# Designing a two-helix binder for a Streptomyces site-specific integrase

The target is a site-specific integrase from Streptomyces.

Target sequence: MAIKIPSSLAVDEVESIALAALQDPALRVVVALSGIHALPARQIRSMLVEHVDLPGRRLDPEGLNRPLDDYTAEAITEYLAYRHRQWPNSTNSHLLITRNTATTATAVSTFWMDKLVKRLPVGIDQLRQDRILEEALANGADPLHLAHVFSLGAKASLRYTSAVAESEAEQELNTR

Starting design: QISDREELKRQRRQNKKFYKAMRKALKARLAEGGDDEAEELLEEVEEAEEELDEELEEDEEEE

Here is the predicted structure of the unmutated complex.
Amino acid sequence: MAIKIPSSLAVDEVESIALAALQDPALRVVVALSGIHALPARQIRSMLVEHVDLPGRRLDPEGLNRPLDDYTAEAITEYLAYRHRQWPNSTNSHLLITRNTATTATAVSTFWMDKLVKRLPVGIDQLRQDRILEEALANGADPLHLAHVFSLGAKASLRYTSAVAESEAEQELNTR
Amino acid sequence: QISDREELKRQRRQNKKFYKAMRKALKARLAEGGDDEAEELLEEVEEAEEELDEELEEDEEEE
């Protein structure tokens, strides 16, 4: 039986992620949006510059106007400076652009995203899982809460709450 | 529905995790012969962590 249990990131994994992100402004943005805001890769690729309000510290993908933390704001600020240096004449409205998309109106490809995140010791989904699991642990593993906050389906929400229930069962056994 | 206040509390926990990792990575780079940009960024990260520690203490007191 293969068990697909969400788990939090290990300390050495987070350190490796931070080191990789320091080397690549686009990667730093992707790490922040996935690991802090739990955005799926689809939403990260489709994010528009207008969805980010740096002075107001708001993030508004798909109409959910939410707070923007300082770590993510700084990552985006540095990325936008990098983007301006690389493609000063681009009119592409997407936050993330590449040499191939800077002269178009299209989002970066899934291929590009996959290649970018290969530098990480974990997949982009594991970054998102870490954030969702933290929420489940903090709020009593309520699947309706998770489904609402992270736009998860029923199966995904239950997978996270099952992981918390299994963790609590292990803690009970270990305290015997 | 999560209020902005509760969302900010969760974001602060993740911010601390990532800033701490960033600080460790920057210190390692400086030990190997860093530059002025790495030193300046480390100072900014350490200041951000100090602010976060205070905010996290306040978050814990509210619970």
């Amino acid at each position: 039986m293969a068990i697909k249990i969400p788990s939090s990131l290990a300390v050495d994994e987070v350190e490796s992620i931070a080191l990789a992100a320091l080397q690549d402004p686009a990667l730093r943005v992707v790490v922040a949006l996935s690991g802090i805001h739990a955005l799926p890769a689809r939403q990260i690729r489709s994010m528009l510059v207008e969805h980010v309000d740096l002075p107001g510290r708001r993030l508004d993908p798909e109409g959910l106007n939410r707070p923007l933390d300082d770590y993510t704001a700084e990552a985006i600020t540095e990325y936008l400076a990098y983007r301006h240096r690389q493609w000063p004449n681009s009119t592409n409205s997407h936050l993330l652009i590449t040499r191939n998309t800077a002269t178009t109106a299209t989002a970066v490809s899934t291929f590009w995203m996959d290649k970018l995140v290969k530098r990480l010791p974990v997949g982009i989904d594991q970054l998102r899982q870490d954030r969702i699991l933290e929420e489940a642990l903090a709020n009593g593993a309520d699947p309706l809460h998770l489904a609402h906050v992270f736009s998860l389906g029923a199966k995904a929400s239950l997978r996270y709450t099952s992981a918390v229930a299994e963790s609590e069962a292990e803690q009970e056994l270990n305290t015997r | 529905q999560i209020s902005d206040r509760e969302e900010l509390k969760r974001q602060r926990r993740q911010n601390k995790k990532f800033y701490k990792a960033m600080r460790k990575a920057l210190k390692a780079r400086l030990a190997e012969g860093g530059d002025d940009e790495a030193e300046e960024l480390l100072e900014e990260v350490e200041e951000a962590e100090e602010e976060l520690d205070e905010e996290l203490e306040e978050d814990e007191e509210e619970e």

Every structure and every binding outcome below is a computed prediction; nothing here has been measured in a laboratory.

## Along the length of helix 1

Problem: The starting design is the first working design. D4W/R10L/N15M/A25Y changes four positions on the binder's helix 1. Asp4 forms a salt bridge with the target's Arg58 and packs on Pro67. Arg10 pairs with Glu135 and hydrogen-bonds to Asn139. Asn15 hydrogen-bonds to Asp69 and to the backbone of Tyr71, while Ala25 packs on Leu19. Is it correct to say that this variant is predicted to outperform the working design?

Solution: Incorrect; it is predicted to bind worse, so the working design stays as it was. Trp4 packs on Arg58, Asn65, Arg66 and Pro67, and Tyr25 reaches Leu19 and Leu22. Leu10 and Met15 still pack on the target, but neither can replace the polar bonds of the old side chains. That is a likely reason, though the four replacements are not separated.

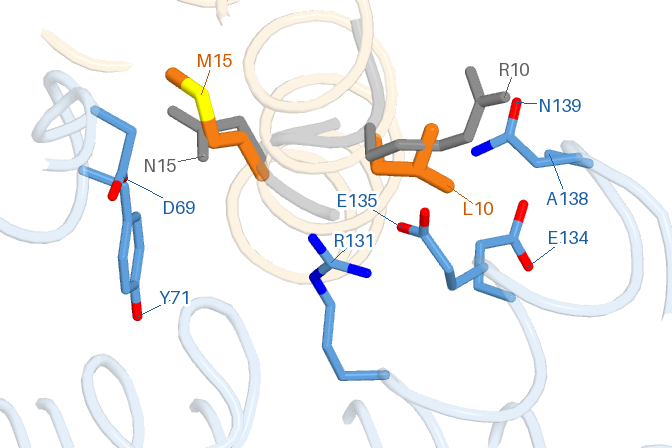
Close-up of R10L and N15M, with the old side chains in gray, the new ones in orange and target residues including Asp69, Tyr71, Arg131, Glu135 and Asn139 in blue. Throughout, dashed lines are the polar contacts of just the one model drawn; the description keeps to bonds found in a majority of the models.

Problem: F18N/A21R/K24Q/R29K moves further along the same helix. Phe18 packs on the target's Val14, Val31, Gly35, Ile36 and Tyr71. Ala21 sits against Val14 and Glu15, Lys24 forms a salt bridge with Glu15, and Arg29 only grazes Leu22 and Gln23. Does this set favour or disfavour predicted binding?

Solution: It disfavours binding, by a large predicted margin, and is not carried forward. The model finds no reliable placement for the variant, so there are no new contacts to read. One plausible cause is Asn18, a small polar side chain where an aromatic ring had nonpolar neighbours.

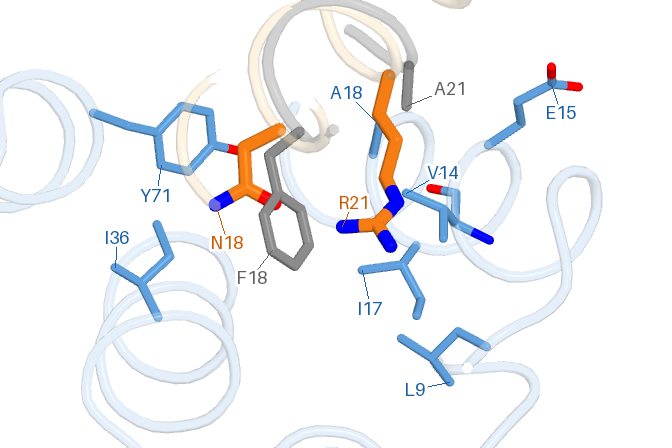
Close-up of F18N and A21R, with the variant laid onto the earlier design's pose, near the target's Val14, Glu15, Ala18, Ile36 and Tyr71.

## The Pro67 corner and the Tyr71 edge

Problem: I2Q/E7N/L8N/L41A works mainly near the start of helix 1. Glu7 forms salt bridges with the target's Arg66 and Arg131 and packs on Pro67, which Leu8 also touches. Ile2 has no lasting contact, and Leu41, on helix 2, only brushes Leu22. Is the variant predicted to gain or lose affinity?

Solution: It loses affinity in the prediction, and the working design is kept. Asn7 and Asn8 both still pack on Pro67, but the two salt bridges are gone. Arg10 also loses its hydrogen bond to Asn139. Asn7 carries no charge to pair with the arginines, which probably matters here.

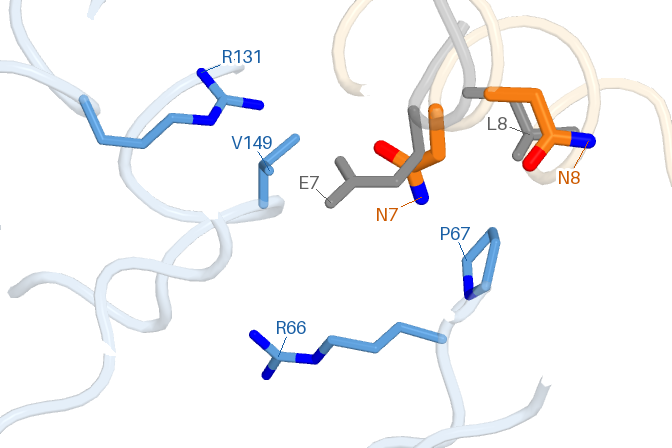
Close-up of E7N and L8N, near the target's Arg66, Pro67, Arg131 and Val149.

Problem: I2R/D4I/Q11W/Y19F covers the same end of helix 1 and goes a little beyond. Asp4 pairs with Arg58. Gln11 packs on Ile36, Pro67 and Asp69 and hydrogen-bonds to the backbone of Pro67 and Asp69. Tyr19 packs on Tyr71 and hydrogen-bonds to its backbone. Ile2 again has no lasting contact. Which word fits the predicted binding, stronger or weaker?

Solution: Weaker, and by a lot in the prediction; the working design does not change. No dependable pose emerges. Ile4 cannot form a salt bridge and Phe19 has no hydroxyl for hydrogen bonding, so lost polar contacts may contribute, as may the bulk of Trp11.

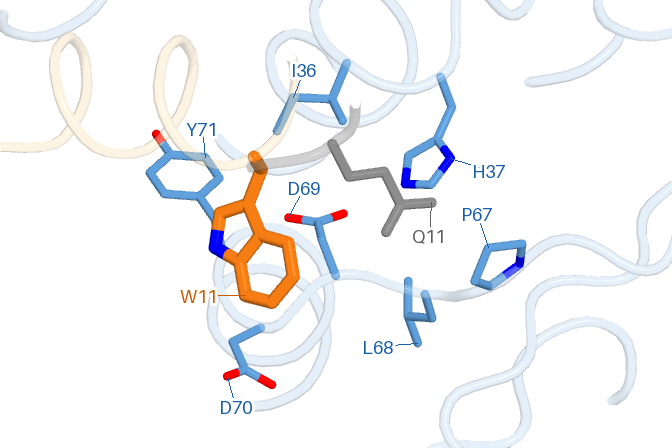
Close-up of Q11W, near the target's Ile36, His37, Pro67, Asp69 and Tyr71.

Problem: D4S/E7R/N15D alters three polar residues on helix 1. Asp4 pairs with Arg58, Glu7 pairs with Arg66 and Arg131, and Asn15 bonds to Asp69 and the Tyr71 backbone. Is it correct to say that this variant is predicted to outperform the working design?

Solution: Incorrect; it is predicted to fall far behind, and the working design stands. The model cannot place it with confidence. Charge offers a reasonable explanation: Arg7 would face arginines, and Asp15 would face an aspartate.

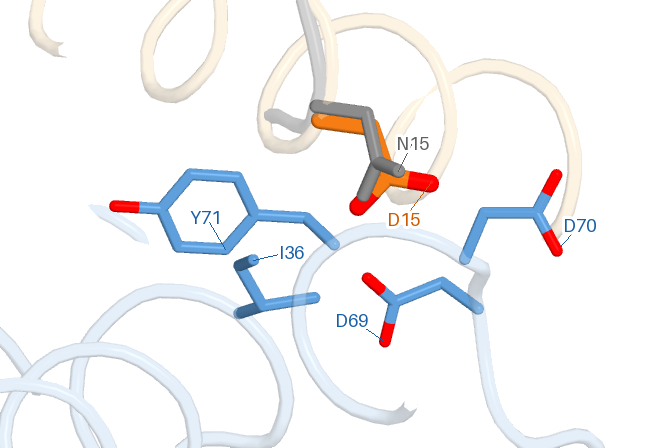
Close-up of N15D, with the variant laid onto the earlier design's pose, near the target's Ile36, Asp69, Asp70 and Tyr71.

## Around Phe18 and Met22

Problem: L8V/F18S/A21V/M22F centres on the nonpolar side of helix 1. Leu8 packs on Pro67, Phe18 on Val14, Val31, Gly35, Ile36 and Tyr71, Ala21 on Val14 and Glu15, and Met22 on Leu22 and Arg28. Does the set favour or disfavour predicted binding?

Solution: It disfavours binding strongly in the prediction, so it is dropped. Again the pose is too uncertain to list contacts. Ser18 is much smaller than phenylalanine and polar, so it probably leaves the nonpolar surface poorly covered, whatever the other three replacements do.

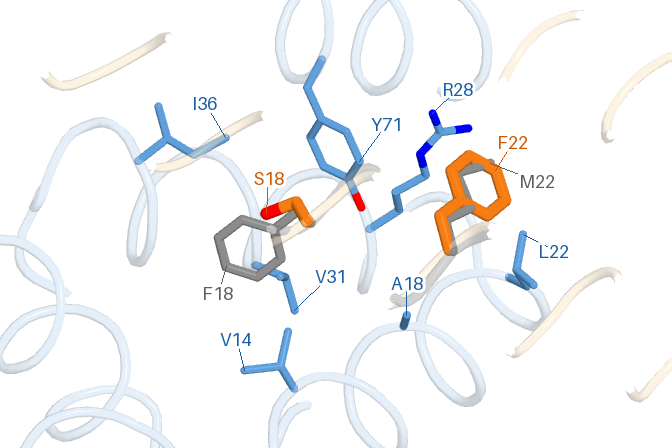
Close-up of M22F and F18S, with the variant laid onto the earlier design's pose, near the target's Val14, Leu22, Arg28, Ile36 and Tyr71.

## Residue 14, beside Ile36 and Arg131

Problem: Q14M/L26T/A28K changes three helix 1 positions. Gln14 hydrogen-bonds to the backbone of Gly35 and packs on Ile36 and Arg131. Leu26 packs on Leu22, and Ala28 has no lasting contact. Is the variant predicted to gain or lose affinity?

Solution: It gains affinity in the prediction and becomes the new working design. Met14 gives up the hydrogen bond but packs on Ile36, Arg131 and Glu134. Thr26 just grazes Leu22, and Lys28 makes no steady contact. A nonpolar side chain beside Ile36 may help, but the three replacements came together and the contacts do not settle which one matters.

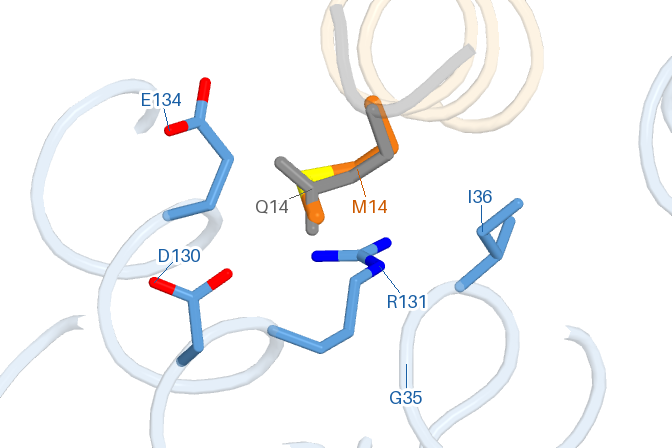
Close-up of Q14M, near the target's Gly35, Ile36, Asp130, Arg131 and Glu134.

## The nonpolar side and its charged rim

Problem: R13K/F18I/M22A/A25V is made on the updated design. Phe18 now packs on Val31, Gly35, Ile36, Tyr71 and Leu127. Met22 packs on Leu22 and Arg28, Ala25 on Ala18 and Leu19, and Arg13 lightly touches Glu134 and Ala138. Stronger or weaker predicted binding?

Solution: Weaker in the prediction, so the working design is retained. Ile18 keeps only Ile36 and Tyr71, and Ala22 makes only slight contact with Ala18 and Leu22. Val25 packs on Glu15 and Leu19, and Lys13 still grazes Glu134. Smaller side chains at 18 and 22 likely cover less nonpolar surface.

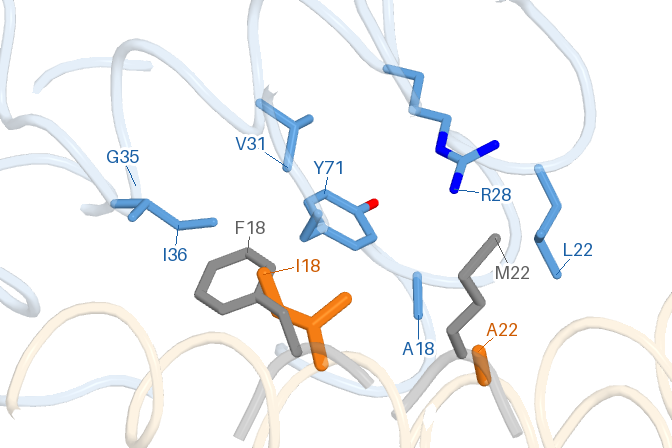
Close-up of F18I and M22A, near the target's Leu22, Arg28, Val31, Ile36 and Tyr71.

Problem: E7L/Y19D/E55K spans both helices. Glu7 packs on Pro67 and pairs with Arg131, though it also lies near the like-charged Glu135. Tyr19 packs on Tyr71 and hydrogen-bonds to its backbone. Glu55, on helix 2, has no lasting contact. Is it correct to say that this variant is predicted to outperform the working design?

Solution: Incorrect; it is predicted to do far worse and is set aside. Lys55 does gain a salt bridge with Asp70, and Leu7 packs on Arg66 and Pro67. But the Arg131 salt bridge is lost, and Asp19 hardly meets Tyr71. The new charge pair apparently does not make up for those losses.

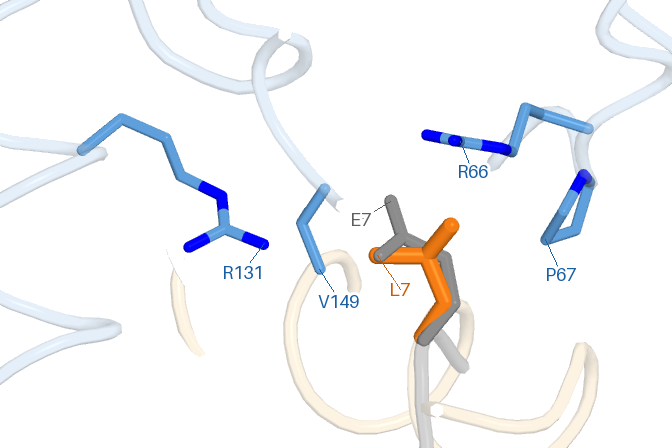
Close-up of E7L, near the target's Arg66, Pro67, Arg131 and Val149.

Problem: F18L/M22L/L41Q revisits the nonpolar side. Phe18 covers Val31, Gly35, Ile36, Tyr71 and Leu127, Met22 packs on Leu22 and Arg28, and Leu41 barely meets Leu22. Does the set favour or disfavour predicted binding?

Solution: It disfavours binding in the prediction, and the working design remains. Leu18 keeps only Ile36 and Tyr71. The new Leu22 packs on the target's Ala18 and Leu22, and Gln41 packs on the target's Leu22. Leucine lacks the aromatic ring of phenylalanine, which may explain the narrower contact at 18.

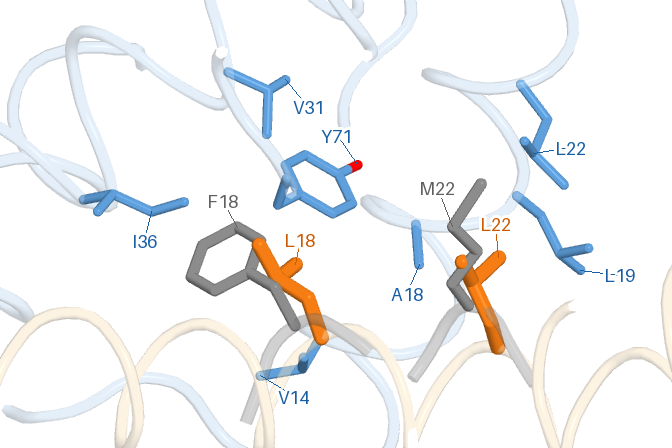
Close-up of F18L and M22L, near the target's Val14, Ala18, Leu22, Ile36 and Tyr71.

Problem: K17R/M22L/K24R keeps the charge at two positions. Lys17 packs on Val14 and pairs with Asp130, Lys24 packs on and pairs with Glu15, and Met22 packs on Leu22 and Arg28. Is the variant predicted to gain or lose affinity?

Solution: It loses affinity in the prediction and is not adopted. Arg17 pairs with both Asp130 and Glu134 but no longer packs on Val14. Arg24 keeps its salt bridge, while the new Leu22 trades Arg28 for Ala18. Since charge pairing is preserved or increased, the contacts give no clear reason for the drop.

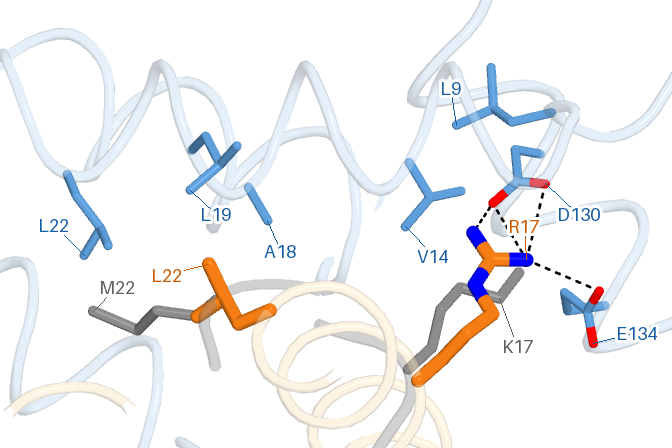
Close-up of M22L and K17R, near the target's Val14, Ala18, Leu22, Asp130 and Glu134.

## Gln11 and Met14 together

Problem: D4Y/Q11E/M14V/A25L replaces four helix 1 residues. Asp4 pairs with Arg58. Gln11 packs on Pro67 and Asp69 and hydrogen-bonds to their backbone. Met14 packs on Ile36, Arg131 and Glu134, and Ala25 on Ala18 and Leu19. Stronger or weaker predicted binding?

Solution: Weaker, with a large predicted drop, so nothing is carried forward. The model reaches no trustworthy pose. Glu11 would bring negative charge near Asp69, a plausible problem, but its share cannot be separated from the others.

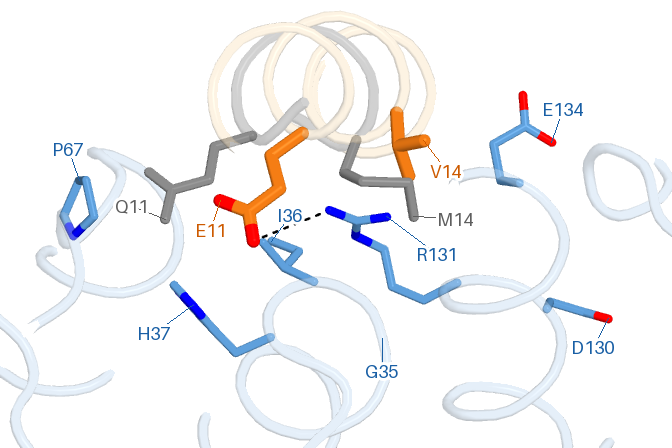
Close-up of Q11E and M14V, near the target's Ile36, Pro67, Asp130, Arg131 and Glu134.

Problem: I2L/Q11S/M14V/R29F returns to both positions. Ile2 packs on His145 and Val149 in the working design, Gln11 holds the Pro67 and Asp69 backbone, and Met14 packs on Ile36, Arg131 and Glu134. Arg29 has no steady contact. Is it correct to say that this variant is predicted to outperform the working design?

Solution: Incorrect; it is predicted to be much worse, and the working design is unchanged. Leu2 and Phe29 find no lasting partner. Ser11 only skims Asp69, and Val14 loses Glu134. Both side chains are shorter than the ones they replace, which probably limits their reach.

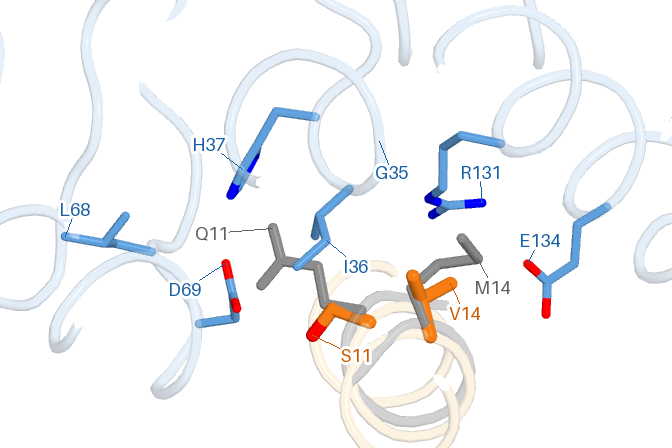
Close-up of M14V and Q11S, near the target's Gly35, Ile36, Asp69, Arg131 and Glu134.

## Helix 2 and the target's acidic residues

Problem: L8N/R29K/E44R/A48K places two replacements on each helix. Leu8 packs on Pro67, and Arg29 has no steady contact. On helix 2, Glu44 sits near the like-charged Glu74, while Ala48 touches nothing consistently. Does the set favour or disfavour predicted binding?

Solution: It favours binding in the prediction and becomes the working design. Arg44 forms a salt bridge with Glu78, and Lys48 packs on and pairs with Asp70. Asn8 still packs on Pro67, Lys29 makes only light contact, and Tyr19 gains a hydrogen bond to Glu74. Swapping repulsion for attraction on helix 2 is the likeliest reason, though the replacements were not tested singly.

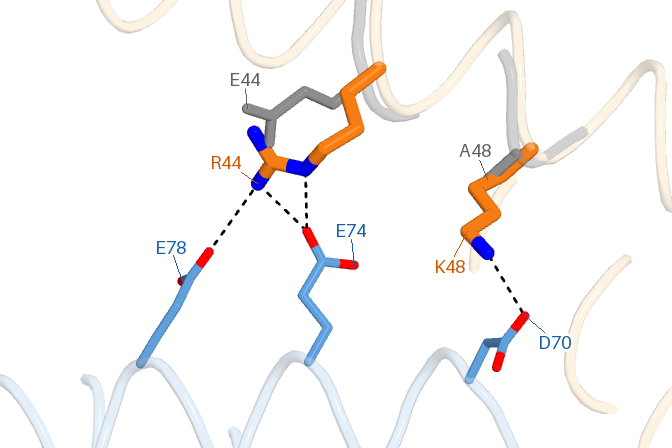
Close-up of E44R and A48K, near the target's Asp70, Glu74 and Glu78.

## Helix 1 again, beneath the new charges

Problem: E7V/Q11T/F18K/T26I is built on that design. Glu7 pairs with Arg131, Gln11 hydrogen-bonds to the Pro67 and Asp69 backbone, Phe18 packs on Val31, Gly35, Ile36 and Tyr71, and Thr26 lightly touches Leu22. Is the variant predicted to gain or lose affinity?

Solution: It loses a great deal of affinity in the prediction and is rejected. Val7 keeps Pro67 but not the salt bridge, Thr11 keeps only packing on Asp69, and Lys18 holds just Ile36 and Tyr71. Ile26 packs more firmly on Leu22. A charged side chain among nonpolar neighbours at 18 is one probable cost.

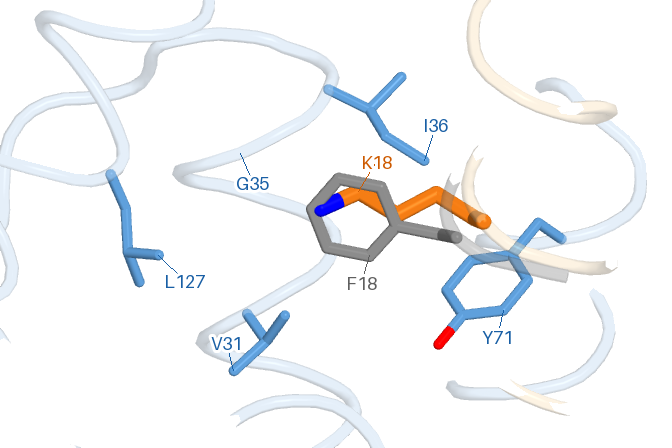
Close-up of F18K, near the target's Val31, Gly35, Ile36, Tyr71 and Leu127.

Problem: N15A/M22L/K24R changes three helix 1 residues. Asn15 hydrogen-bonds to Asp69 and the Tyr71 backbone, Met22 packs on Leu22 and Tyr71, and Lys24 packs on and pairs with Glu15. Stronger or weaker predicted binding?

Solution: Weaker by a wide predicted margin, so the working design is kept. Ala15 has only faint contact with Ile36, Asp69 and Tyr71. The new Leu22 loses Tyr71, and Arg24 packs on Glu15 without the salt bridge. Alanine's side chain cannot hydrogen-bond, a likely part of the loss.

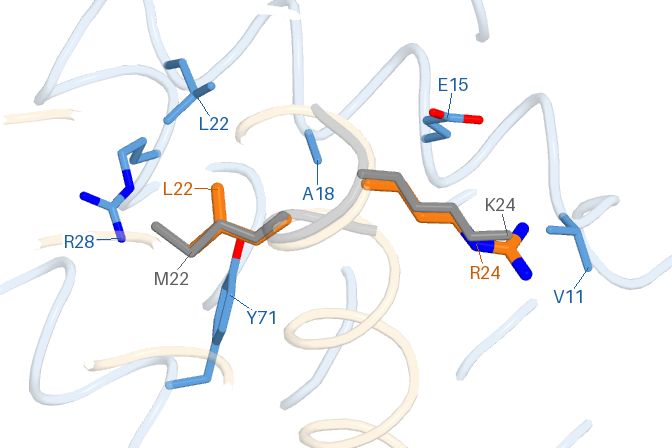
Close-up of M22L and K24R, near the target's Glu15, Ala18, Leu22, Arg28 and Tyr71.

## The polar contacts across both helices

Problem: E7D/Y19L/K29Y/L41Y includes one replacement that keeps its charge, at Glu7, which pairs with Arg131. Tyr19 packs on Tyr71 and hydrogen-bonds to its backbone and to Glu74. Lys29 and Leu41 make only light contacts. Is it correct to say that this variant is predicted to outperform the working design?

Solution: Incorrect; it is predicted to be far worse and goes no further. There is no confident arrangement to inspect. Leu19 cannot hydrogen-bond through its side chain, and Asp7 is shorter than glutamate, so either could plausibly weaken the polar network.

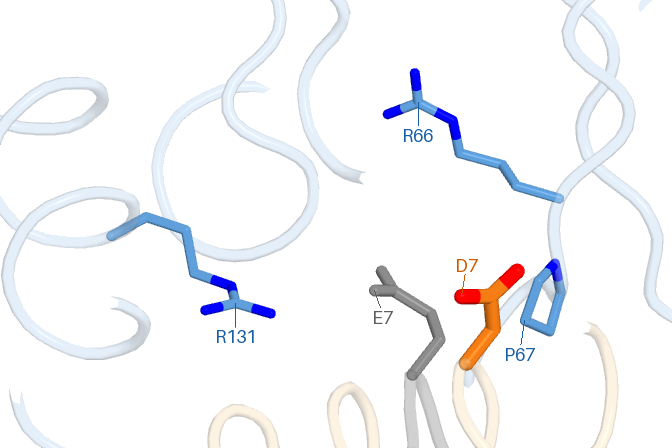
Close-up of E7D, near the target's Arg66, Pro67 and Arg131.

Problem: D4N/N15S/K28R/K29H makes mostly modest changes on helix 1. Asp4 pairs with Arg58 and packs on Pro67, and Asn15 bonds to Asp69 and the Tyr71 backbone. Lys28 and Lys29 touch the target only lightly. Does the set favour or disfavour predicted binding?

Solution: It disfavours binding, again strongly in the prediction, and the working design stays. Ser15 keeps all of Asn15's listed contacts, and Arg28 gains a salt bridge with Glu15. Asn4, however, loses its hold on the target, His29 finds none, and Lys48 loses its salt bridge with Asp70. Asparagine has no charge to offer Arg58, a probable contributor.

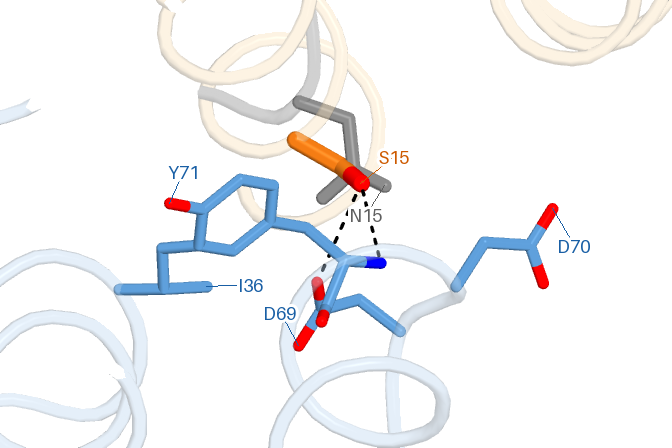
Close-up of N15S, near the target's Ile36, Asp69, Asp70 and Tyr71.

## The best design

The best predicted design is the one that added L8N/R29K/E44R/A48K to the earlier Q14M/L26T/A28K. It is predicted to bind better than the starting design, with a confident interface.

Final design: QISDREENKRQRRMNKKFYKAMRKATKKKLAEGGDDEAEELLERVEEKEEELDEELEEDEEEE

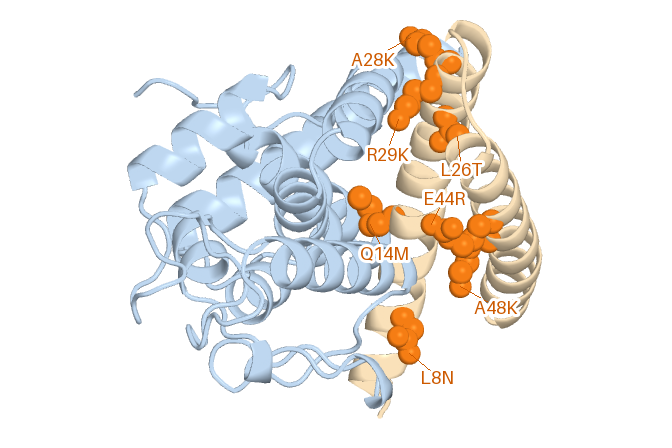
The whole final complex, with the target in pale blue, the binder in pale orange and the side chains that differ from the starting design as orange spheres.

## What this target wants from a binder

The predictions favor a helix 1 with a nonpolar centre and charged or polar residues around it. Position 18 carries the centre: phenylalanine covers Val31, Gly35, Ile36 and Tyr71, and every set that replaced it, with polar, charged or smaller nonpolar side chains, was predicted to be worse. Methionine at 14 and 22 fits beside it, and the small Ala25 is best left alone on present evidence.

Around that centre, the predictions favor acids at 4 and 7, facing Arg58 and Arg131, and glutamine at 11 for the Pro67 and Asp69 backbone. They also favor asparagine at 15, tyrosine at 19, and lysines at 17 and 24 opposite Asp130 and Glu15. Position 8 is more tolerant, since asparagine there appears in both a losing set and the best design.

On helix 2, basic residues at 44 and 48 suit the target's acidic Asp70 and Glu78. One new salt bridge is not enough, though: Lys55 also reached Asp70, in a set predicted to be far worse.

Avoid removing charge at 4 or 7, placing acids near Asp69, or shrinking Phe18. These lessons keep some doubt, because every replacement was tried alongside others.